Substitutions in a nanobody designed against a Treponema phagedenis DUF4406 protein

The target was a DUF4406 domain-containing protein from Treponema phagedenis: MKLYISGGITNVPDYKTQFKAAERKLTESGYTVINPADFEFTEGATYDEKMRFDLMQLLGCDGVALLGGWEKSKGANIEASTALKVGIPVYDVDYWLVNGKKERDEVGA

The starting binder was this nanobody, numbered sequentially along the chain: QVQLQESGGGLVQAGGSLRLSCAASGSISGIEGMGWYRQAPGKQREFVAISFPSAKVYAGSVKGRFTISRDNAKNTVYLQMNSLEPEDTAVYYCNVVIRGVQYWGQGTQVTVSA

This is the structural model for those sequences.
Amino acid sequence: MKLYISGGITNVPDYKTQFKAAERKLTESGYTVINPADFEFTEGATYDEKMRFDLMQLLGCDGVALLGGWEKSKGANIEASTALKVGIPVYDVDYWLVNGKKERDEVGA
Amino acid sequence: QVQLQESGGGLVQAGGSLRLSCAASGSISGIEGMGWYRQAPGKQREFVAISFPSAKVYAGSVKGRFTISRDNAKNTVYLQMNSLEPEDTAVYYCNVVIRGVQYWGQGTQVTVSA
Repeated sequence: MKLYISGGITNVPDYKTQFKAAERKLTESGYTVINPADFEFTEGATYDEKMRFDLMQLLGCDGVALLGGWEKSKGANIEASTALKVGIPVYDVDYWLVNGKKERDEVGA
Repeated sequence: QVQLQESGGGLVQAGGSLRLSCAASGSISGIEGMGWYRQAPGKQREFVAISFPSAKVYAGSVKGRFTISRDNAKNTVYLQMNSLEPEDTAVYYCNVVIRGVQYWGQGTQVTVSA
């Protein structure tokens, strides 16, 4: 089961640390994780190119894992809204760690 | 219809290099991006790198070792893979994005021996 991590990056000090911590926890719980903070864009990347690439990755996932503070992020709100509208489940990280384990994955099989 | 021709895979020792190529042909007007994903045995397919008109994007695990480049006149994308490690062993798939639709190659095997 593949999860996309969504959260605030702009104006969030140490955002990479927050994303990486969530990635580690989710990976240890048996998920495959897409961590967009690990994508390395060259200089000159436009906001639209970054957003389109991130959404392309999200749409290939089975769920979205929200970081604390996501509500204040325009990018995370776009990601969460898009996921919900196309039937991709959206929960915070803690929910996935407790409730989204392998027995729920069999529904996707 | 879109045709993707991949080449350049093979067997290489750790620390070695390979260069992958993927040429797109057919109904390819409007290419937005060209890149690579990979799938190791028992794992899900993962992003490696993609080239857009204004930018390139790399997975963190390959940054500094892999370089993507593109020949727009030939509609060909290249992946130069340096400092290869056994963990890079996978089937590498060409990925082309045309008007929001993703197209995939058949894959080329890369095997990195210790």

Every structure and every effect on binding described here came from computation, not from experiment.

(1) We begin in the binder's CDR2 with p.Lys56Ala. Lys56 had packed against the target's Thr42 and hydrogen-bonded to it through the backbone. Relative to the starting design, the substitution strengthened the predicted association, and it was carried forward. Ala56 gave up the packing but kept the hydrogen bonds, which need no particular side chain. The contacts did not explain the gain itself.

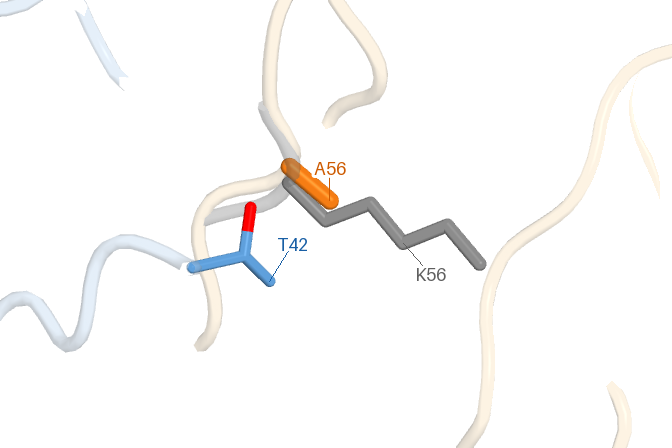
The binder's p.Lys56Ala beside Thr42, with the old side chain in gray, the new one in orange and the target in blue. Throughout, dashed lines are the polar contacts of just the one model drawn; only those that persist from model to model count as bonds in the text.

(2) Two residues along came p.Tyr58Lys. Tyr58 had paired its backbone with that of Glu40, in a strand of the target. In this model, the change left the binder worse at binding, and it was dropped. Lys58 kept the pairing, and the neighboring Val57 even gained packing on Glu40, so no lost contact accounted for the result. Perhaps the aromatic side chain helped hold this stretch of the binder in shape.

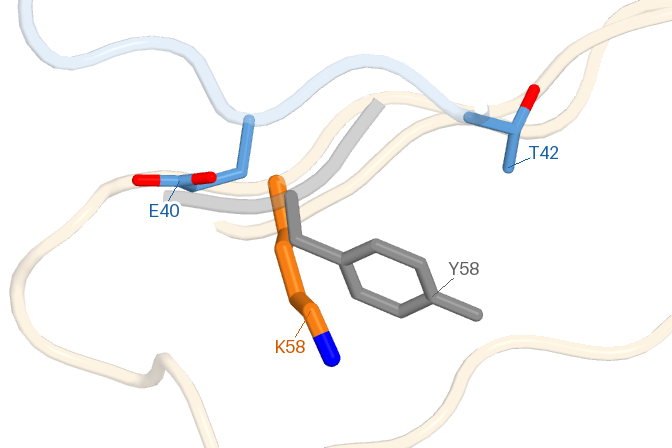
p.Tyr58Lys beside the target's Glu40 and Thr42.

(3) This candidate combined p.Ala55Arg and p.Tyr58His in CDR2. Ala55 had rested on Ala45 in a target loop, and Tyr58 supplied the backbone bond to Glu40. The pair sharply reduced predicted affinity and was set aside. No reliable complex emerged, so there were no new contacts to read. A long, charged arginine may have suited the small nonpolar contact poorly, but the histidine could equally have been responsible.

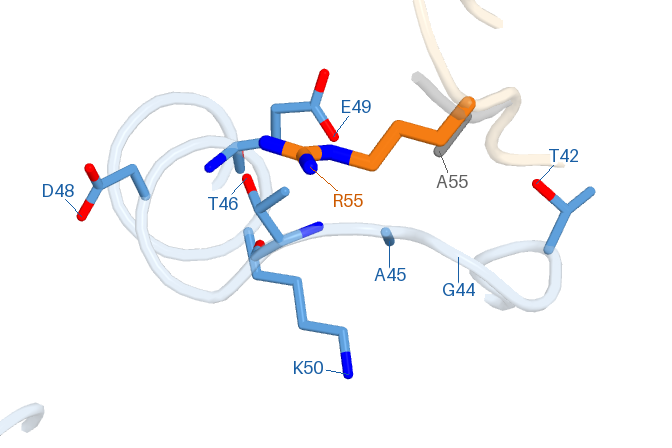
p.Ala55Arg laid onto the earlier design's pose, near target residues including Ala45, Glu49 and Lys50.

(4) Next were p.Ser54Gly in CDR2 and p.Val97Thr in CDR3. Ser54 had hydrogen-bonded to the target's helical Glu49 through both side chain and backbone, while Val97 only grazed the target's Met56. Relative to the best design so far, the pair greatly weakened the modelled association and was not kept. The binder's placement became uncertain. Removing a hydroxyl from a carboxylate partner and adding one beside a methionine were both plausible costs.

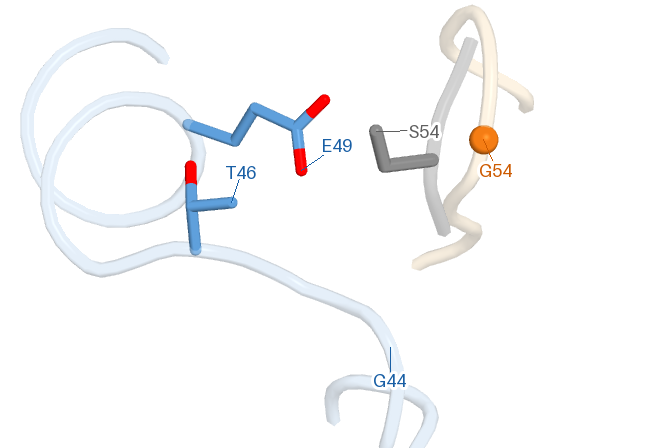
p.Ser54Gly with the target's Gly44, Thr46 and Glu49.

(5) Here p.Ser54Gly came with p.Ala56Pro, altering the residues that hydrogen-bonded to the target's Glu49 and Thr42, respectively. In this model, the binder became far worse at binding, and the candidate was discarded. It had no dependable bound position. Proline lacks an amide hydrogen and restricts the main chain, so it might have disrupted the pairing with Thr42 on top of any cost of losing the serine.

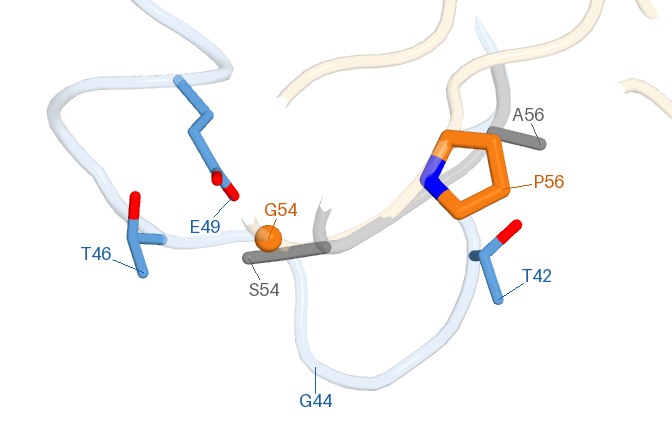
p.Ser54Gly and p.Ala56Pro near the target's Thr42, Gly44, Thr46 and Glu49.

(6) Now consider p.Val57Trp with p.Val97Gly. The binder's Val57 had nestled against three target aromatics, Phe39, Phe41 and Phe53, whereas Val97 lay just within reach of Met56. These substitutions greatly reduced expected affinity and went no further. The model could not place the binder with confidence. Tryptophan may have been too large for a space that fitted valine, and glycine may have loosened CDR3.

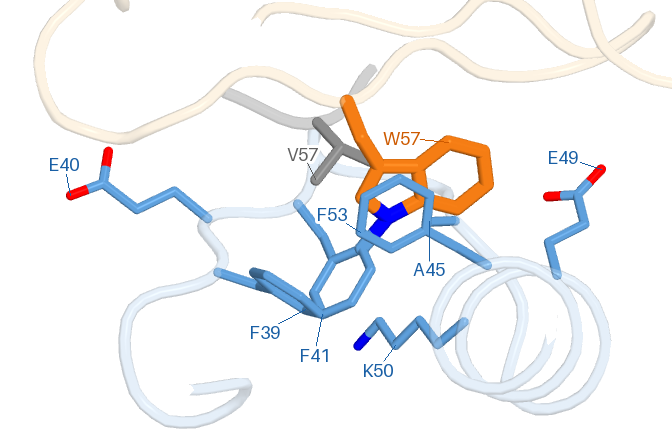
p.Val57Trp among target residues including Phe39, Phe41 and Phe53.

(7) This time p.Ser54Gly stood alone, taking the hydroxyl from the residue bonded to the target's Glu49. Relative to the best design so far, it weakened the predicted association and was rejected. Gly54 made neither of the serine's kinds of bond to Glu49 and merely brushed the target's Gly44, which suggested that this polar contact mattered. The decline was smaller than in candidates 4 and 5, so p.Val97Thr and p.Ala56Pro had probably added costs of their own.

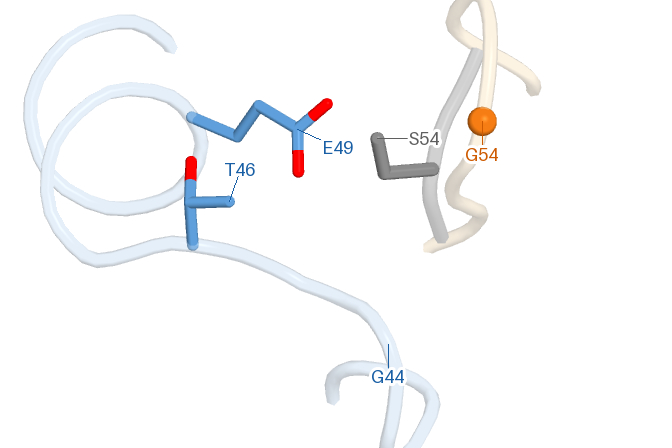
p.Ser54Gly alongside the target's Gly44, Thr46 and Glu49.

(8) Away from CDR2, this candidate carried p.Glu32Gln in CDR1 and p.Gln102Asp in CDR3. Glu32 had formed a salt bridge with the target's Arg52, and Gln102 had packed on Met56. In this model, the pair left the binder much worse at binding and was abandoned. No convincing arrangement of the chains was found. Neutral glutamine could not sustain a salt bridge, and aspartate brought charge toward a nonpolar side chain, so either might have hurt.

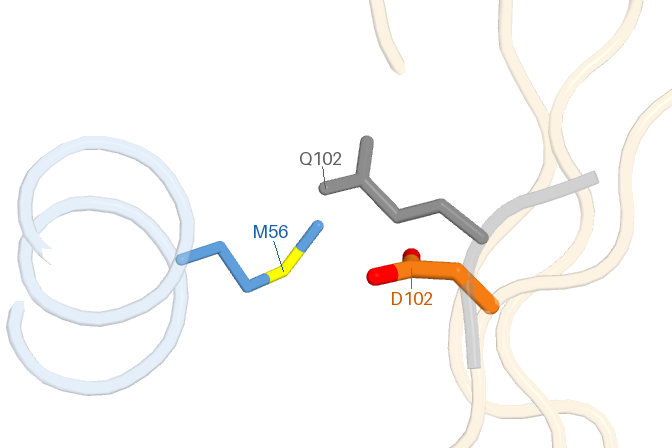
p.Gln102Asp next to the target's Met56.

(9) Back in CDR2 came p.Pro53Asp and p.Tyr58Gln. Pro53 had been in marginal contact with the target's Glu49, and Tyr58 was backbone-paired with Glu40. The substitutions cut predicted affinity severely and were not retained. The binding geometry was unresolved. Aspartate may have been repelled by Glu49, or the loop may have missed the rigidity of proline, and the loss of the tyrosine was again a possible contributor.

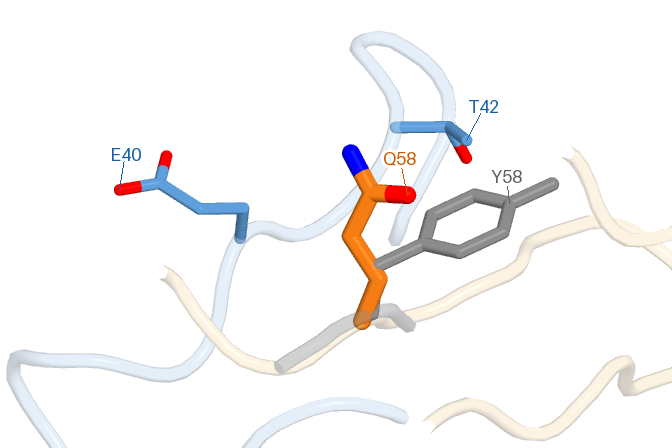
p.Tyr58Gln with the target's Glu40 and Thr42.

(10) In CDR3, p.Val97Ile added one carbon to the side chain that had been skimming the target's Met56. Relative to the best design so far, it left the computed association about the same and was not adopted. Ile97 did pack against Met56, a chemically sensible match between nonpolar side chains, but the closer contact brought no evident benefit here.

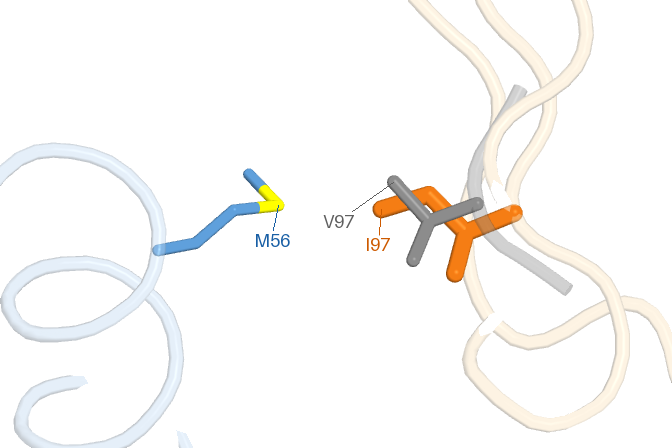
p.Val97Ile facing the target's Met56.

(11) The pair p.Ala55Asn and p.Val57Glu replaced the CDR2 residues that had packed on the target's Ala45 and on its phenylalanine cluster, respectively. In this model, the binder was far worse at binding, and neither change was kept. There was no trustworthy complex to inspect. Burying a carboxylate among aromatic rings would be costly, which made the glutamate a natural suspect, although the asparagine could not be cleared.

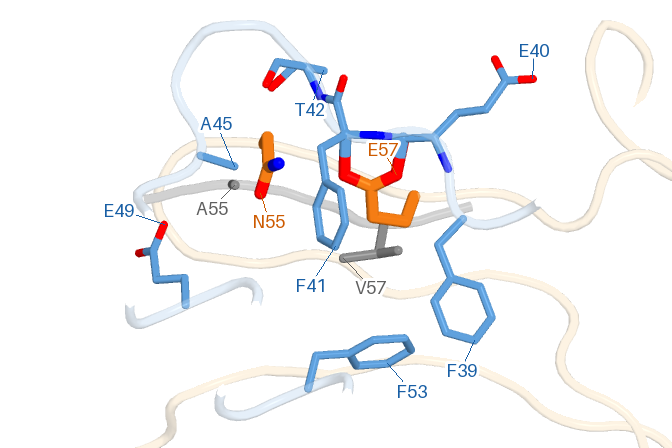
p.Val57Glu and p.Ala55Asn near target residues including Phe39, Phe41, Ala45 and Phe53.

(12) In CDR1, p.Ile28Thr changed a residue that had made no lasting contact with the target. The substitution was essentially neutral for predicted affinity and was left behind. Thr28 also stayed clear of the target, so its greater polarity presumably had little bearing on the interface.

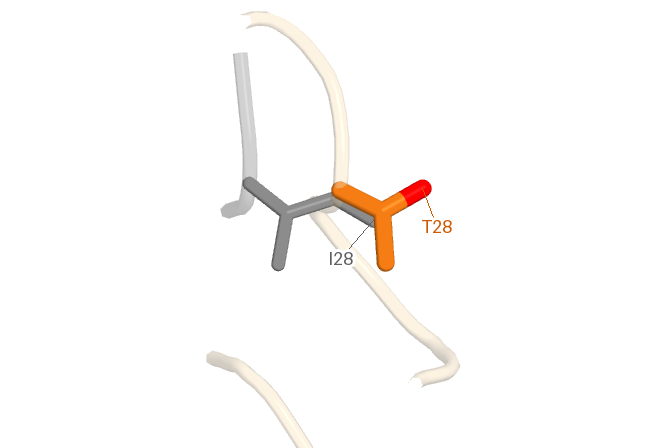
p.Ile28Thr, with no target residue close enough to be drawn.

(13) Then came p.Val57Ile with p.Tyr58His, at the residue packed among the target's phenylalanines and its neighbor bonded to Glu40. Relative to the best design so far, the pair drastically weakened the modelled association and was dropped. The binder found no well-defined placement. Even one extra carbon might have crowded position 57, but every candidate lacking Tyr58 had fared worse, so isoleucine could not be singled out.

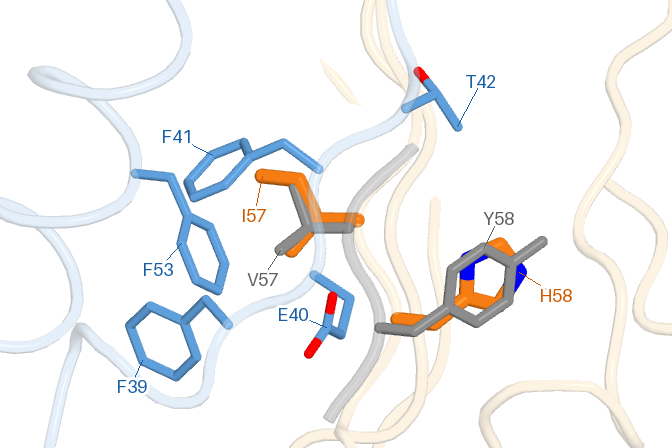
p.Val57Ile and p.Tyr58His near target residues including Phe39, Glu40, Phe41 and Phe53.

(14) This candidate put two aromatics into CDR2, p.Ala55Tyr and p.Ala56Tyr. Ala55 had touched only the target's Ala45, and Ala56 had held Thr42 through its backbone. In this model, the pair left the binder better at binding, and this became the best design so far. Tyr55 packed on Phe41, Ala45 and Glu49 and hydrogen-bonded to the backbone of Glu49, while Tyr56 kept the bonds to Thr42 and added packing there. Elsewhere in the binder, Gly60 gained a hydrogen bond to the target's Asp38, Ser54 lost its backbone bond to Glu49, and Gln102 ceased packing on Met56. The wider surface covered by the rings probably outweighed those losses, though neither tyrosine was tested alone.

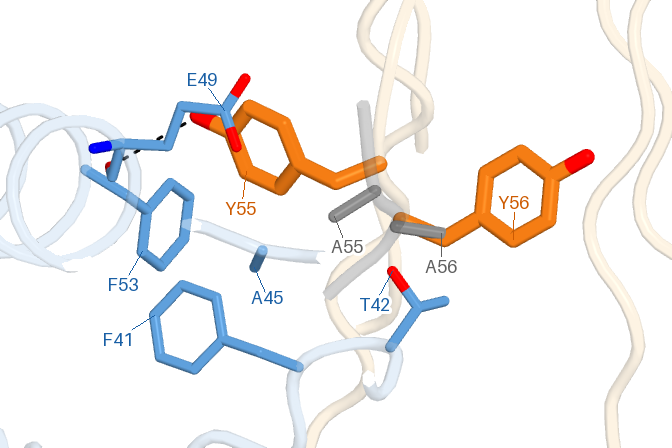
p.Ala55Tyr and p.Ala56Tyr with the target's Phe41, Thr42, Ala45, Glu49 and Phe53.

(15) On that background came p.Tyr55Arg and p.Ala59Glu, both in CDR2. Tyr55 had spanned the target's Phe41, Ala45 and Glu49, and Ala59 had lightly touched Asp38. The substitutions greatly reduced predicted affinity and were discarded. No credible bound arrangement remained. Arginine may have failed to replace the ring's packing despite the nearby Glu49, and the new glutamate may have been repelled by Asp38.

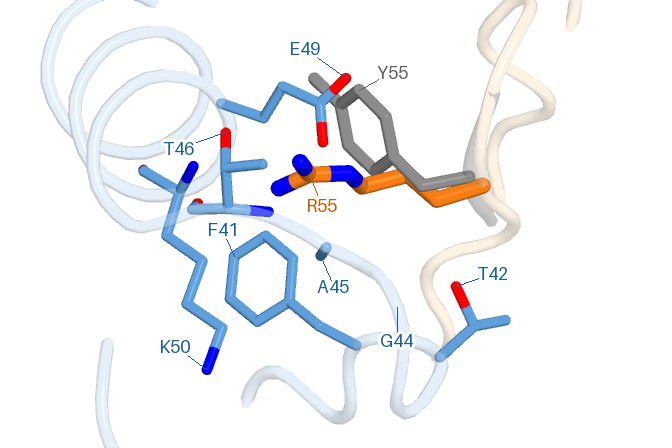
p.Tyr55Arg laid onto the earlier design's pose, near target residues including Phe41, Ala45 and Glu49.

(16) Also in CDR2, p.Phe52Met replaced a ring that had packed on Phe53 in a target helix. Relative to the best design so far, it weakened the predicted association, so phenylalanine stayed. Met52 had no persistent contact with the target. Being hydrophobic was apparently not enough, and the flat, rigid ring probably met Phe53 better than a flexible chain could.

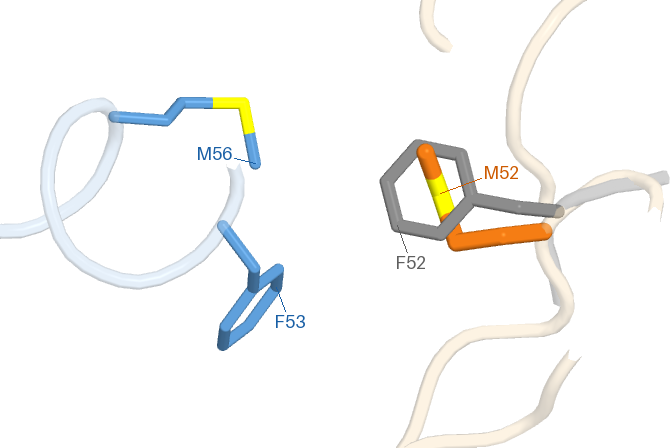
p.Phe52Met near the target's Phe53 and Met56.

(17) Here p.Val57Pro was paired with p.Gln102Asn. Val57 still sat against the target's phenylalanines, while Gln102 in CDR3 by now scarcely reached Met56. In this model, the binder became much worse at binding, and the pair was rejected. Its position on the target was left in doubt. Proline could have distorted the backbone between residues bonded to Thr42 and Glu40, although the asparagine's share was unknown.

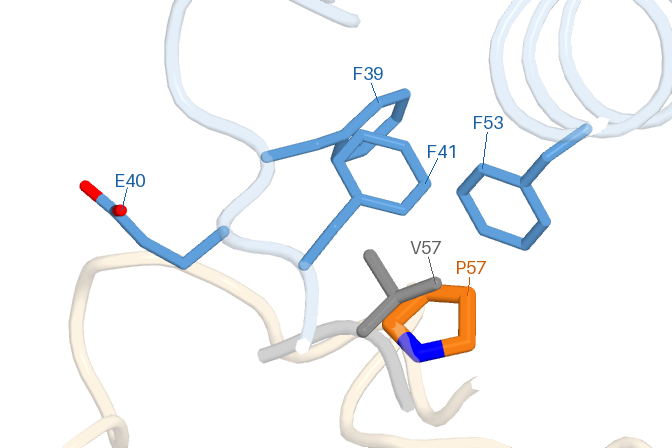
p.Val57Pro with the target's Phe39, Glu40, Phe41 and Phe53.

(18) This candidate joined p.Tyr56Lys to p.Val97Ile. Tyr56 had packed on and hydrogen-bonded to the target's Thr42, and Val97 remained at the fringe of Met56. The substitutions enhanced predicted affinity, and both were kept. Lys56 made the same contacts as the tyrosine, and Ile97 packed on Met56. That packing may have counted for more once Gln102 had drawn back. Still, isoleucine alone had earlier been neutral and alanine had outperformed lysine at position 56, so neither substitution could take the credit.

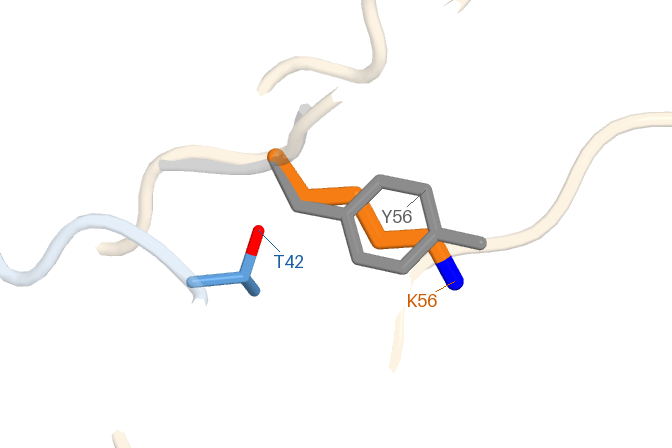
p.Tyr56Lys beside the target's Thr42.

Candidate 18 was the best design overall, with a confidently modelled interface and far better predicted binding than the start. Since position 56 had returned to lysine, it differed only by p.Ala55Tyr and p.Val97Ile.

Its sequence was: QVQLQESGGGLVQAGGSLRLSCAASGSISGIEGMGWYRQAPGKQREFVAISFPSYKVYAGSVKGRFTISRDNAKNTVYLQMNSLEPEDTAVYYCNVIIRGVQYWGQGTQVTVSA

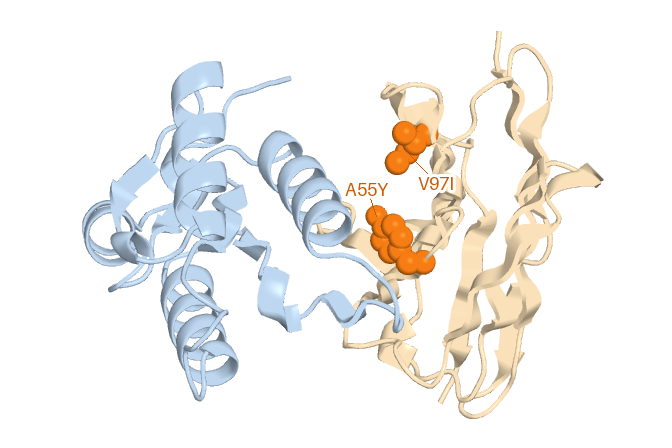
The whole final complex, with the target in pale blue, the binder in pale orange and the side chains that differ from the start as orange spheres.

So what did this target want? The predictions favored a binder whose backbone ran along the target's Asp38 to Thr42, hydrogen-bonding from Gly60, Tyr58 and Lys56. Position 56 accepted alanine, tyrosine or lysine, whereas position 58 did best with tyrosine. Beside that pairing, they favored nonpolar cover for the target's Phe39, Phe41 and Phe53, supplied by a compact Val57, an aromatic Phe52, and the untested Phe47 and Ile50. The target's Glu49 was best met by the hydroxyl of Ser54, with Tyr55 lying across Phe41, Ala45 and Glu49. Ile97 offered a modest hydrophobic contact with Met56. In the framework, Tyr37, Gln44 and Lys63 met the target's Gln57, Thr32 and Glu40, respectively, but were never varied.

The clearest changes to avoid, each predicted to weaken binding on its own, were glycine at the binder's position 54, methionine at 52 and lysine at 58. The predictions also disfavored proline at 56, any tested replacement of Val57, arginine at 55, loss of the charge on Glu32, and new acidic residues near the target's Asp38, Glu49 or Met56, though these warnings all rested on paired substitutions.